Interviewer: The target is acylphosphatase-2, with this sequence: MSALTKASGALKSVDYEVFGRVQGVCFRMYTEEEARKLGVVGWVKNTRQGTVTGQVQGPEDKVNAMKSWLSKVGSPSSRIDRTNFSNEKEISKLDFSGFSTRY

The starting design is an 87-residue minibinder: MEELMREARDKLERALRAKSFEELRSIMRELSPILKRLNAEVGDEAAERLIEKFEYIVDREEDFWRLRQYALDMAELAMYLVRRAAQ

Backbone model:
């Protein structure tokens, strides 16, 4: 049983794309760790365009915390120029069992 | 620090060429103490958790492609921590 099944409030889903110096700085690994710490699920991937993209799902307050991290913090030594969020919506259940790196 | 960078890069190359689970697991077991030594200098809590994750995975991952990716990630984390310790 995950911590997400005991959270109050609505479940949210959001897609993201992070622009900047975000590849070659372990961004994906640190994203996984932050997601695990917050108890959100989804995935993260490097793109051929040099960005980092993915999807985050979980309780609204945890998704908001993850959005803040993805737009303002990132991995140490990364430089986030901007982050786009899209397809933000309420969902009735999680589509993932954990948070993973896609290749 | 330059010796550790060379060592991490050598292990990355070995992981790319590895042809067996045993080879990949050996590489990961060699990287674990290197990562811990590096993070003792850096003091990164997230890196500490990532190292613990890798140590948990090394004997439990049954997909060869995924195990190789974890070994590559460990080597990349090592090189990253070398650069941060040098700053």

How does it sit on the target?

Designer: Its third and fourth helices lie against a target helix and nearby loops. Binder Leu50, Phe54 and Leu77 gather around target Met29, while Asp44 and Arg84 hydrogen-bond to target Tyr30. Binder Lys53 forms a salt bridge with target Glu32, and Asp73 hydrogen-bonds to target Tyr103. All structures and outcomes here come from computation, with nothing measured in an assay. Each variant is compared with the reference, the best design up to that point.

Interviewer: What does Trp65Tyr do, in the fourth helix?

Designer: Predicted binding is essentially unchanged, so the reference stays. Tryptophan rests against target Tyr103, whereas the smaller tyrosine finds no stable contact. Binder Tyr80 and Arg84 also lose hydrogen bonds, and the contacts don't explain why this costs so little.

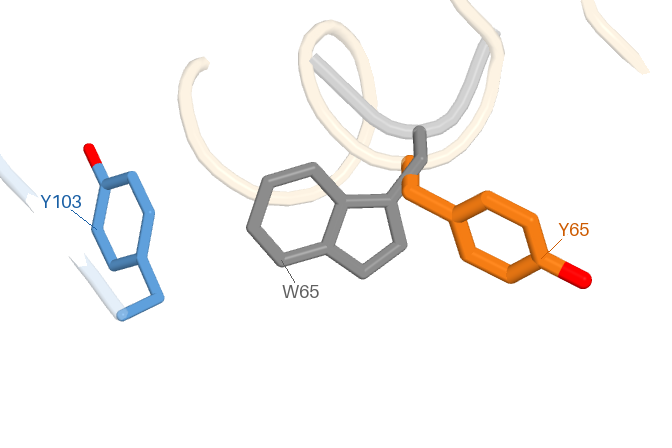
Trp65Tyr beside target Tyr103, with the old side chain gray, the new one orange and target residues blue. Throughout, dashed lines are the polar contacts of just the one model drawn; the description keeps to bonds found in a majority of the models.

Interviewer: And Asp73Val, further along that helix?

Designer: That is a large predicted loss. Aspartate lies against target Met29 and hydrogen-bonds to target Tyr103, a bond valine cannot make. The variant has no reliable placement on the target, so its contacts can't be interpreted.

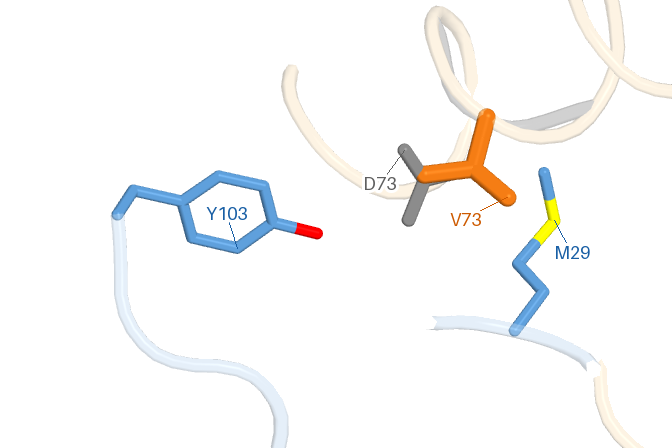
Asp73Val laid onto the earlier design's pose, with target Met29 and Tyr103.

Interviewer: What about Asp73Gly?

Designer: Predicted binding is sharply reduced. Glycine only grazes target Met29, the bond to target Tyr103 disappears, and binder Tyr80 and Arg84 lose hydrogen bonds too. With both valine and glycine faring badly, I infer that the carboxylate matters, though both also favor helices less. Asp73 stays.

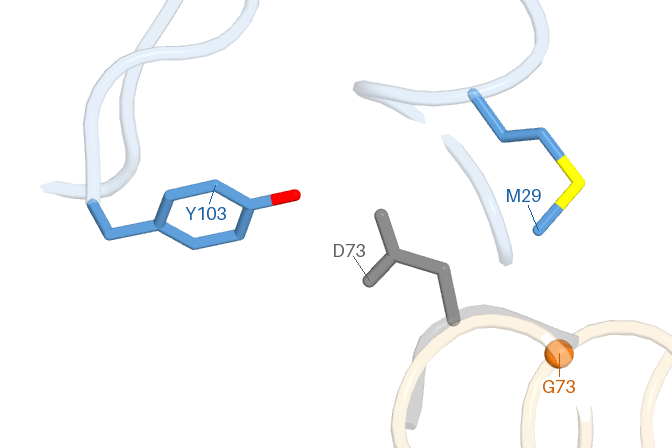
Asp73Gly with target Met29 and Tyr103.

Interviewer: How does Tyr80His fare, toward the end of the fourth helix?

Designer: It gives a predicted gain and becomes the reference. Tyrosine touches target Val25, Cys26, Tyr30 and Pro76, and hydrogen-bonds to the Pro76 backbone. Histidine keeps the packing on Cys26, Tyr30 and Pro76 but gives up the rest, and binder Leu50 loses touch with target Tyr30. A shorter ring may fit between these loops more easily, but the contacts alone don't account for the gain.

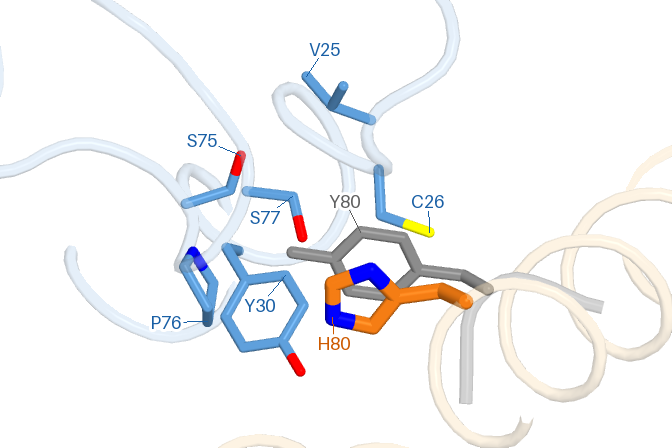
Tyr80His with target Val25, Cys26, Tyr30, Pro76 and Ser77.

Interviewer: What happens with Arg84Lys, near the binder's C-terminus?

Designer: Predicted binding is reduced. Arginine hydrogen-bonds to target Tyr30 and lies against Pro76, while lysine merely brushes target Ser77. Binder His80 picks up a hydrogen bond to that serine, without making up the difference. Positive charge alone seems insufficient.

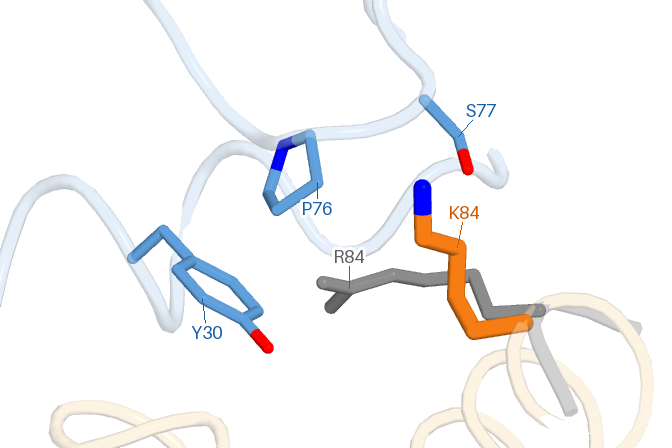
Arg84Lys with target Tyr30, Pro76 and Ser77.

Interviewer: And a ring there, Arg84Phe?

Designer: The predicted loss is large. Phenylalanine sits against target Pro76 and Ser77, and binder His80 again bonds to Ser77, but the ring cannot replace arginine's hydrogen bond to target Tyr30.

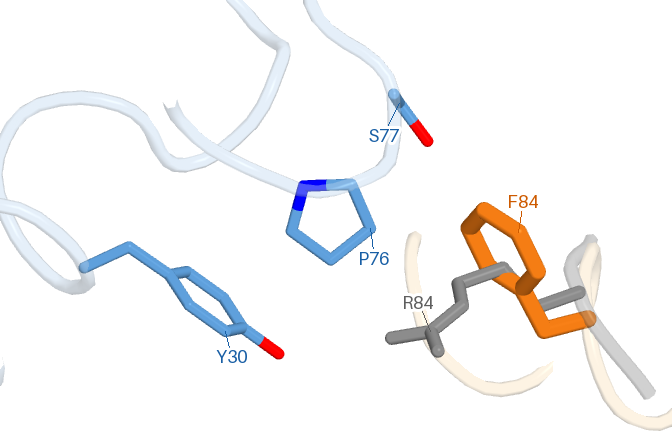
Arg84Phe with target Tyr30, Pro76 and Ser77.

Interviewer: What about Arg84Met?

Designer: This is also a predicted loss, though smaller than phenylalanine's. Methionine preserves the contact with target Pro76, while binder His80 bonds to target Ser77 and Trp65 meets target Tyr103. All three replacements lose the bond to target Tyr30, which suggests that arginine's long reach and hydrogen-bonding tip are what count. Arg84 stays.

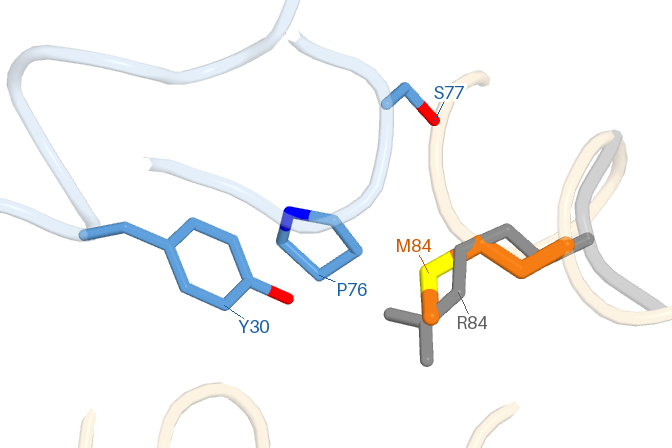
Arg84Met with target Tyr30, Pro76 and Ser77.

Interviewer: In the third helix, what does Leu50Ile do?

Designer: Predicted binding is improved, and this becomes the reference, carrying His80 with it. Leucine touches target Met29 and Glu33, and isoleucine adds Tyr30. Elsewhere, binder Asp73 gains a salt bridge with target Arg28, and both it and Trp65 settle against target Tyr103. The two side chains are the same size, so branching nearer the backbone probably fits this patch better and may help seat the neighboring helix.

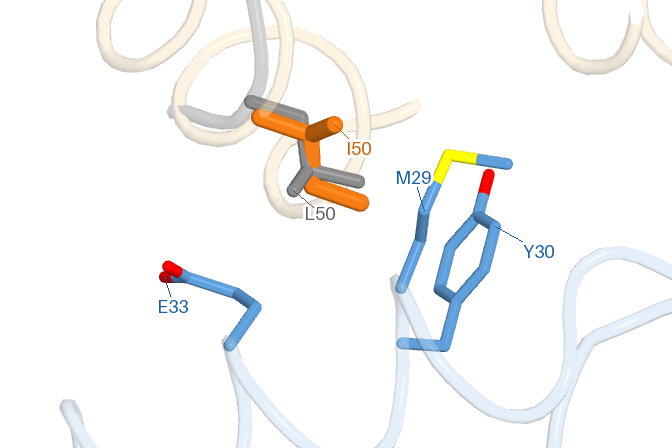
Leu50Ile with target Met29, Tyr30 and Glu33.

Interviewer: How does Trp65Tyr behave in this new reference?

Designer: It again leaves predicted binding about the same. This time tyrosine rests on target Tyr103 just as tryptophan does. Either ring seems acceptable, and Trp65 is retained.

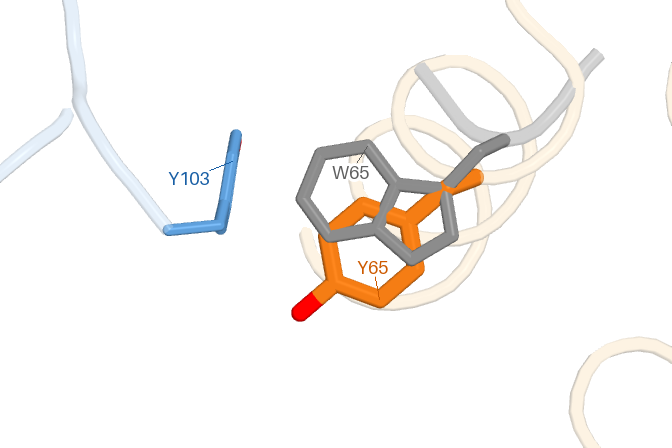
Trp65Tyr with target Tyr103.

Interviewer: And His80Phe?

Designer: There is no clear predicted gain or loss, so His80 stays. In this reference, histidine touches target Cys26 and Pro76, and phenylalanine reaches Val25 and Tyr30 as well. The extra contact brings no evident benefit, and histidine's polar nitrogens appear dispensable. Both rings lack tyrosine's projecting hydroxyl, which may be relevant, although tyrosine is compared only in the Leu50 background.

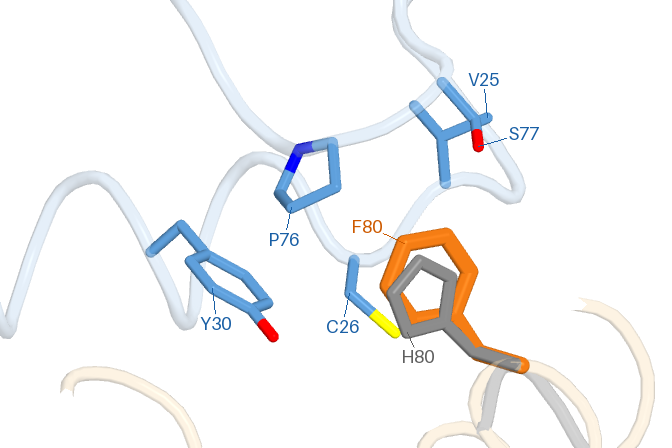
His80Phe with target Val25, Cys26, Tyr30, Pro76 and Ser77.

Interviewer: What comes of Ile50Phe?

Designer: A predicted loss, so Ile50 stays. Phenylalanine keeps target Met29 but trades Tyr30 and Glu33 for Glu32. Binder Phe54 and Asp73 both come away from target Met29, while Ala46, Arg49 and Glu76 find new contacts. The ring is probably too bulky, disturbing the cluster around that methionine.

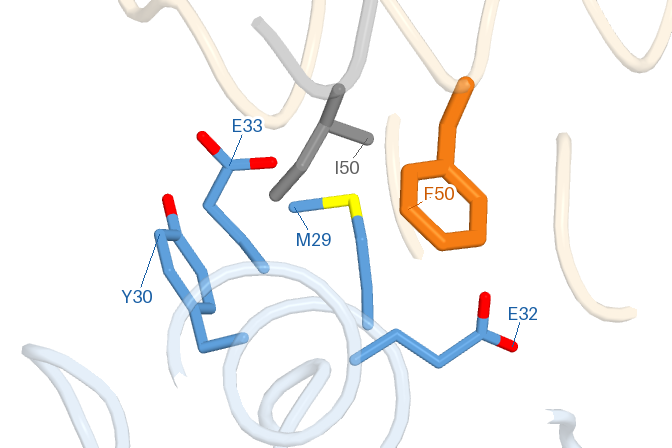
Ile50Phe with target Met29, Tyr30, Glu32 and Glu33.

Interviewer: Back in the fourth helix, what about Leu77Tyr?

Designer: Predicted binding is greatly reduced. Leucine lies against target Met29. Tyrosine instead meets target Val25, Cys26 and Ser77, hydrogen-bonding to the serine, and the binder adopts a different pose. I infer that the original arrangement has no room for this long, polar-tipped ring, and Leu77 stays.

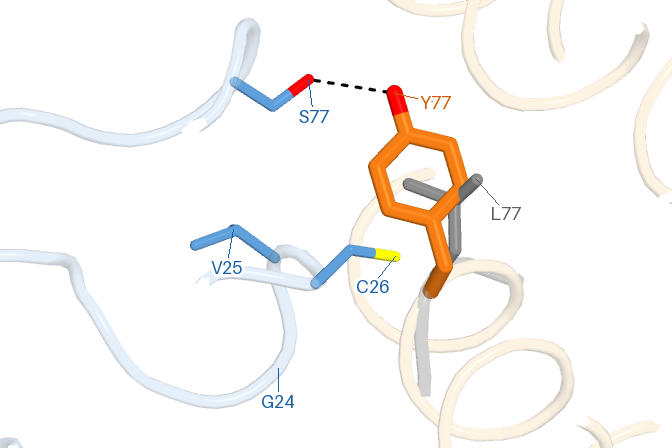
Leu77Tyr with target Gly24, Val25, Cys26 and Ser77, the old binder laid onto the new pose.

Interviewer: What does Arg49Lys do, in the third helix?

Designer: Predicted binding holds about level, and the reference stands. Both side chains are long and positive, and both lie along target Glu33, so lysine seems to do the same job.

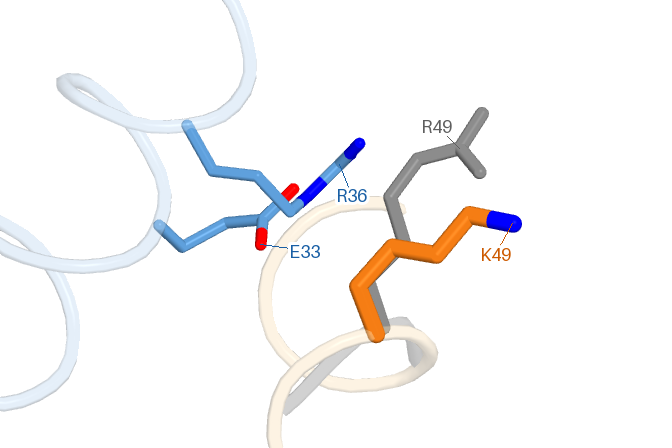
Arg49Lys with target Glu33 and Arg36.

Interviewer: And Glu76Gln, in the fourth?

Designer: Predicted binding is effectively unchanged. Glutamate rests against target Cys26, and its neutral counterpart hardly reaches it. Neither that contact nor the negative charge looks important. Glu76 is retained.

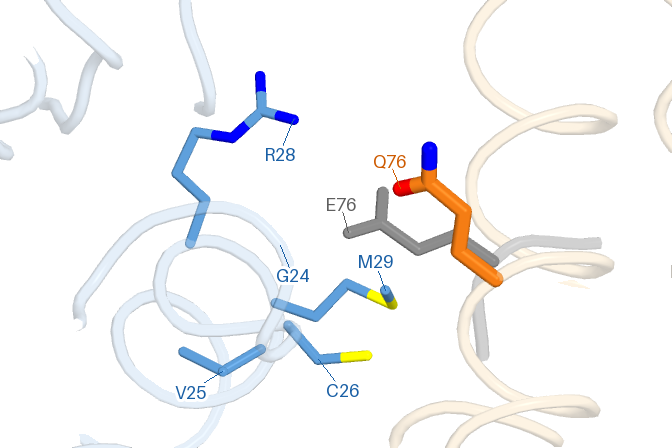
Glu76Gln with target Gly24, Val25, Cys26, Arg28 and Met29.

Interviewer: How about Arg49Gln?

Designer: It makes no appreciable difference to predicted binding, so Arg49 remains. Glutamine lies along target Glu33 as arginine does. With target Glu33 and Arg36 both nearby, attraction and repulsion may roughly cancel, leaving charge here unimportant.

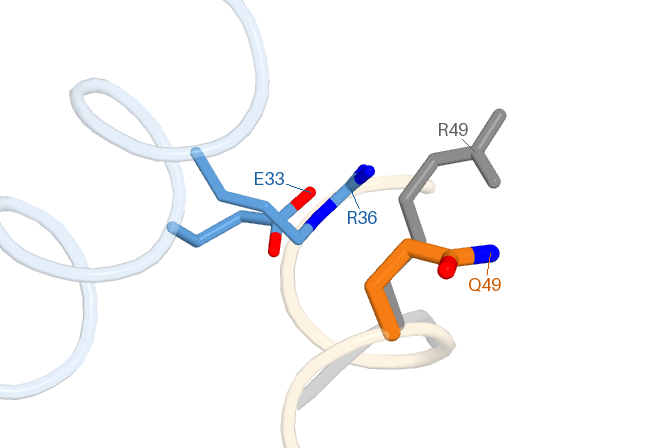
Arg49Gln with target Glu33 and Arg36.

Interviewer: What happens with Ala47Leu, early in the third helix?

Designer: It brings a large predicted loss and is not kept. Alanine scarcely touches target Tyr30, while leucine presses against it. The added contact doesn't itself explain the loss, but leucine may crowd a tyrosine that binder Asp44, Ala46, Ile50 and Arg84 already surround.

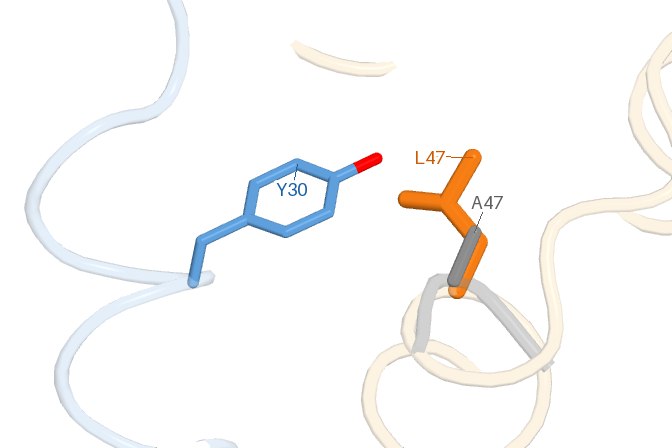
Ala47Leu with target Tyr30.

Interviewer: Which design comes out best overall?

Designer: The one carrying Tyr80His and Leu50Ile, a large predicted gain over the start, with a confidently modelled interface. Its sequence is: MEELMREARDKLERALRAKSFEELRSIMRELSPILKRLNAEVGDEAAERIIEKFEYIVDREEDFWRLRQYALDMAELAMHLVRRAAQ

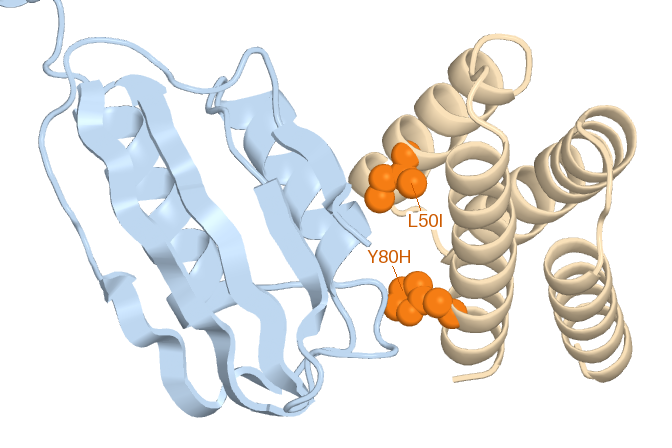
The final complex, target pale blue and binder pale orange, with the side chains changed by Leu50Ile and Tyr80His as orange spheres.

Interviewer: So what does this target want from a binder?

Designer: The predictions favor a close hydrophobic fit around target Met29, from binder Ile50, Phe54 and Leu77, with isoleucine preferred at 50 and no bulky ring at 50 or 77. They favor aspartate at binder position 73, pairing with target Arg28 and Tyr103, and arginine at 84, bonding to target Tyr30. At 80, histidine or phenylalanine suits the loops bearing target Cys26 and Pro76.

Binder Asp44 bonds to target Tyr30, Lys53 to Glu32 and Arg66 to the Thr101 backbone, though no variant tests them. Binder positions 49, 65 and 76 tolerate the similar side chains tried. The changes to avoid are enlarging Ala47, disturbing the cluster around target Met29, and trading the polar groups of Asp73 or Arg84 for hydrophobic bulk.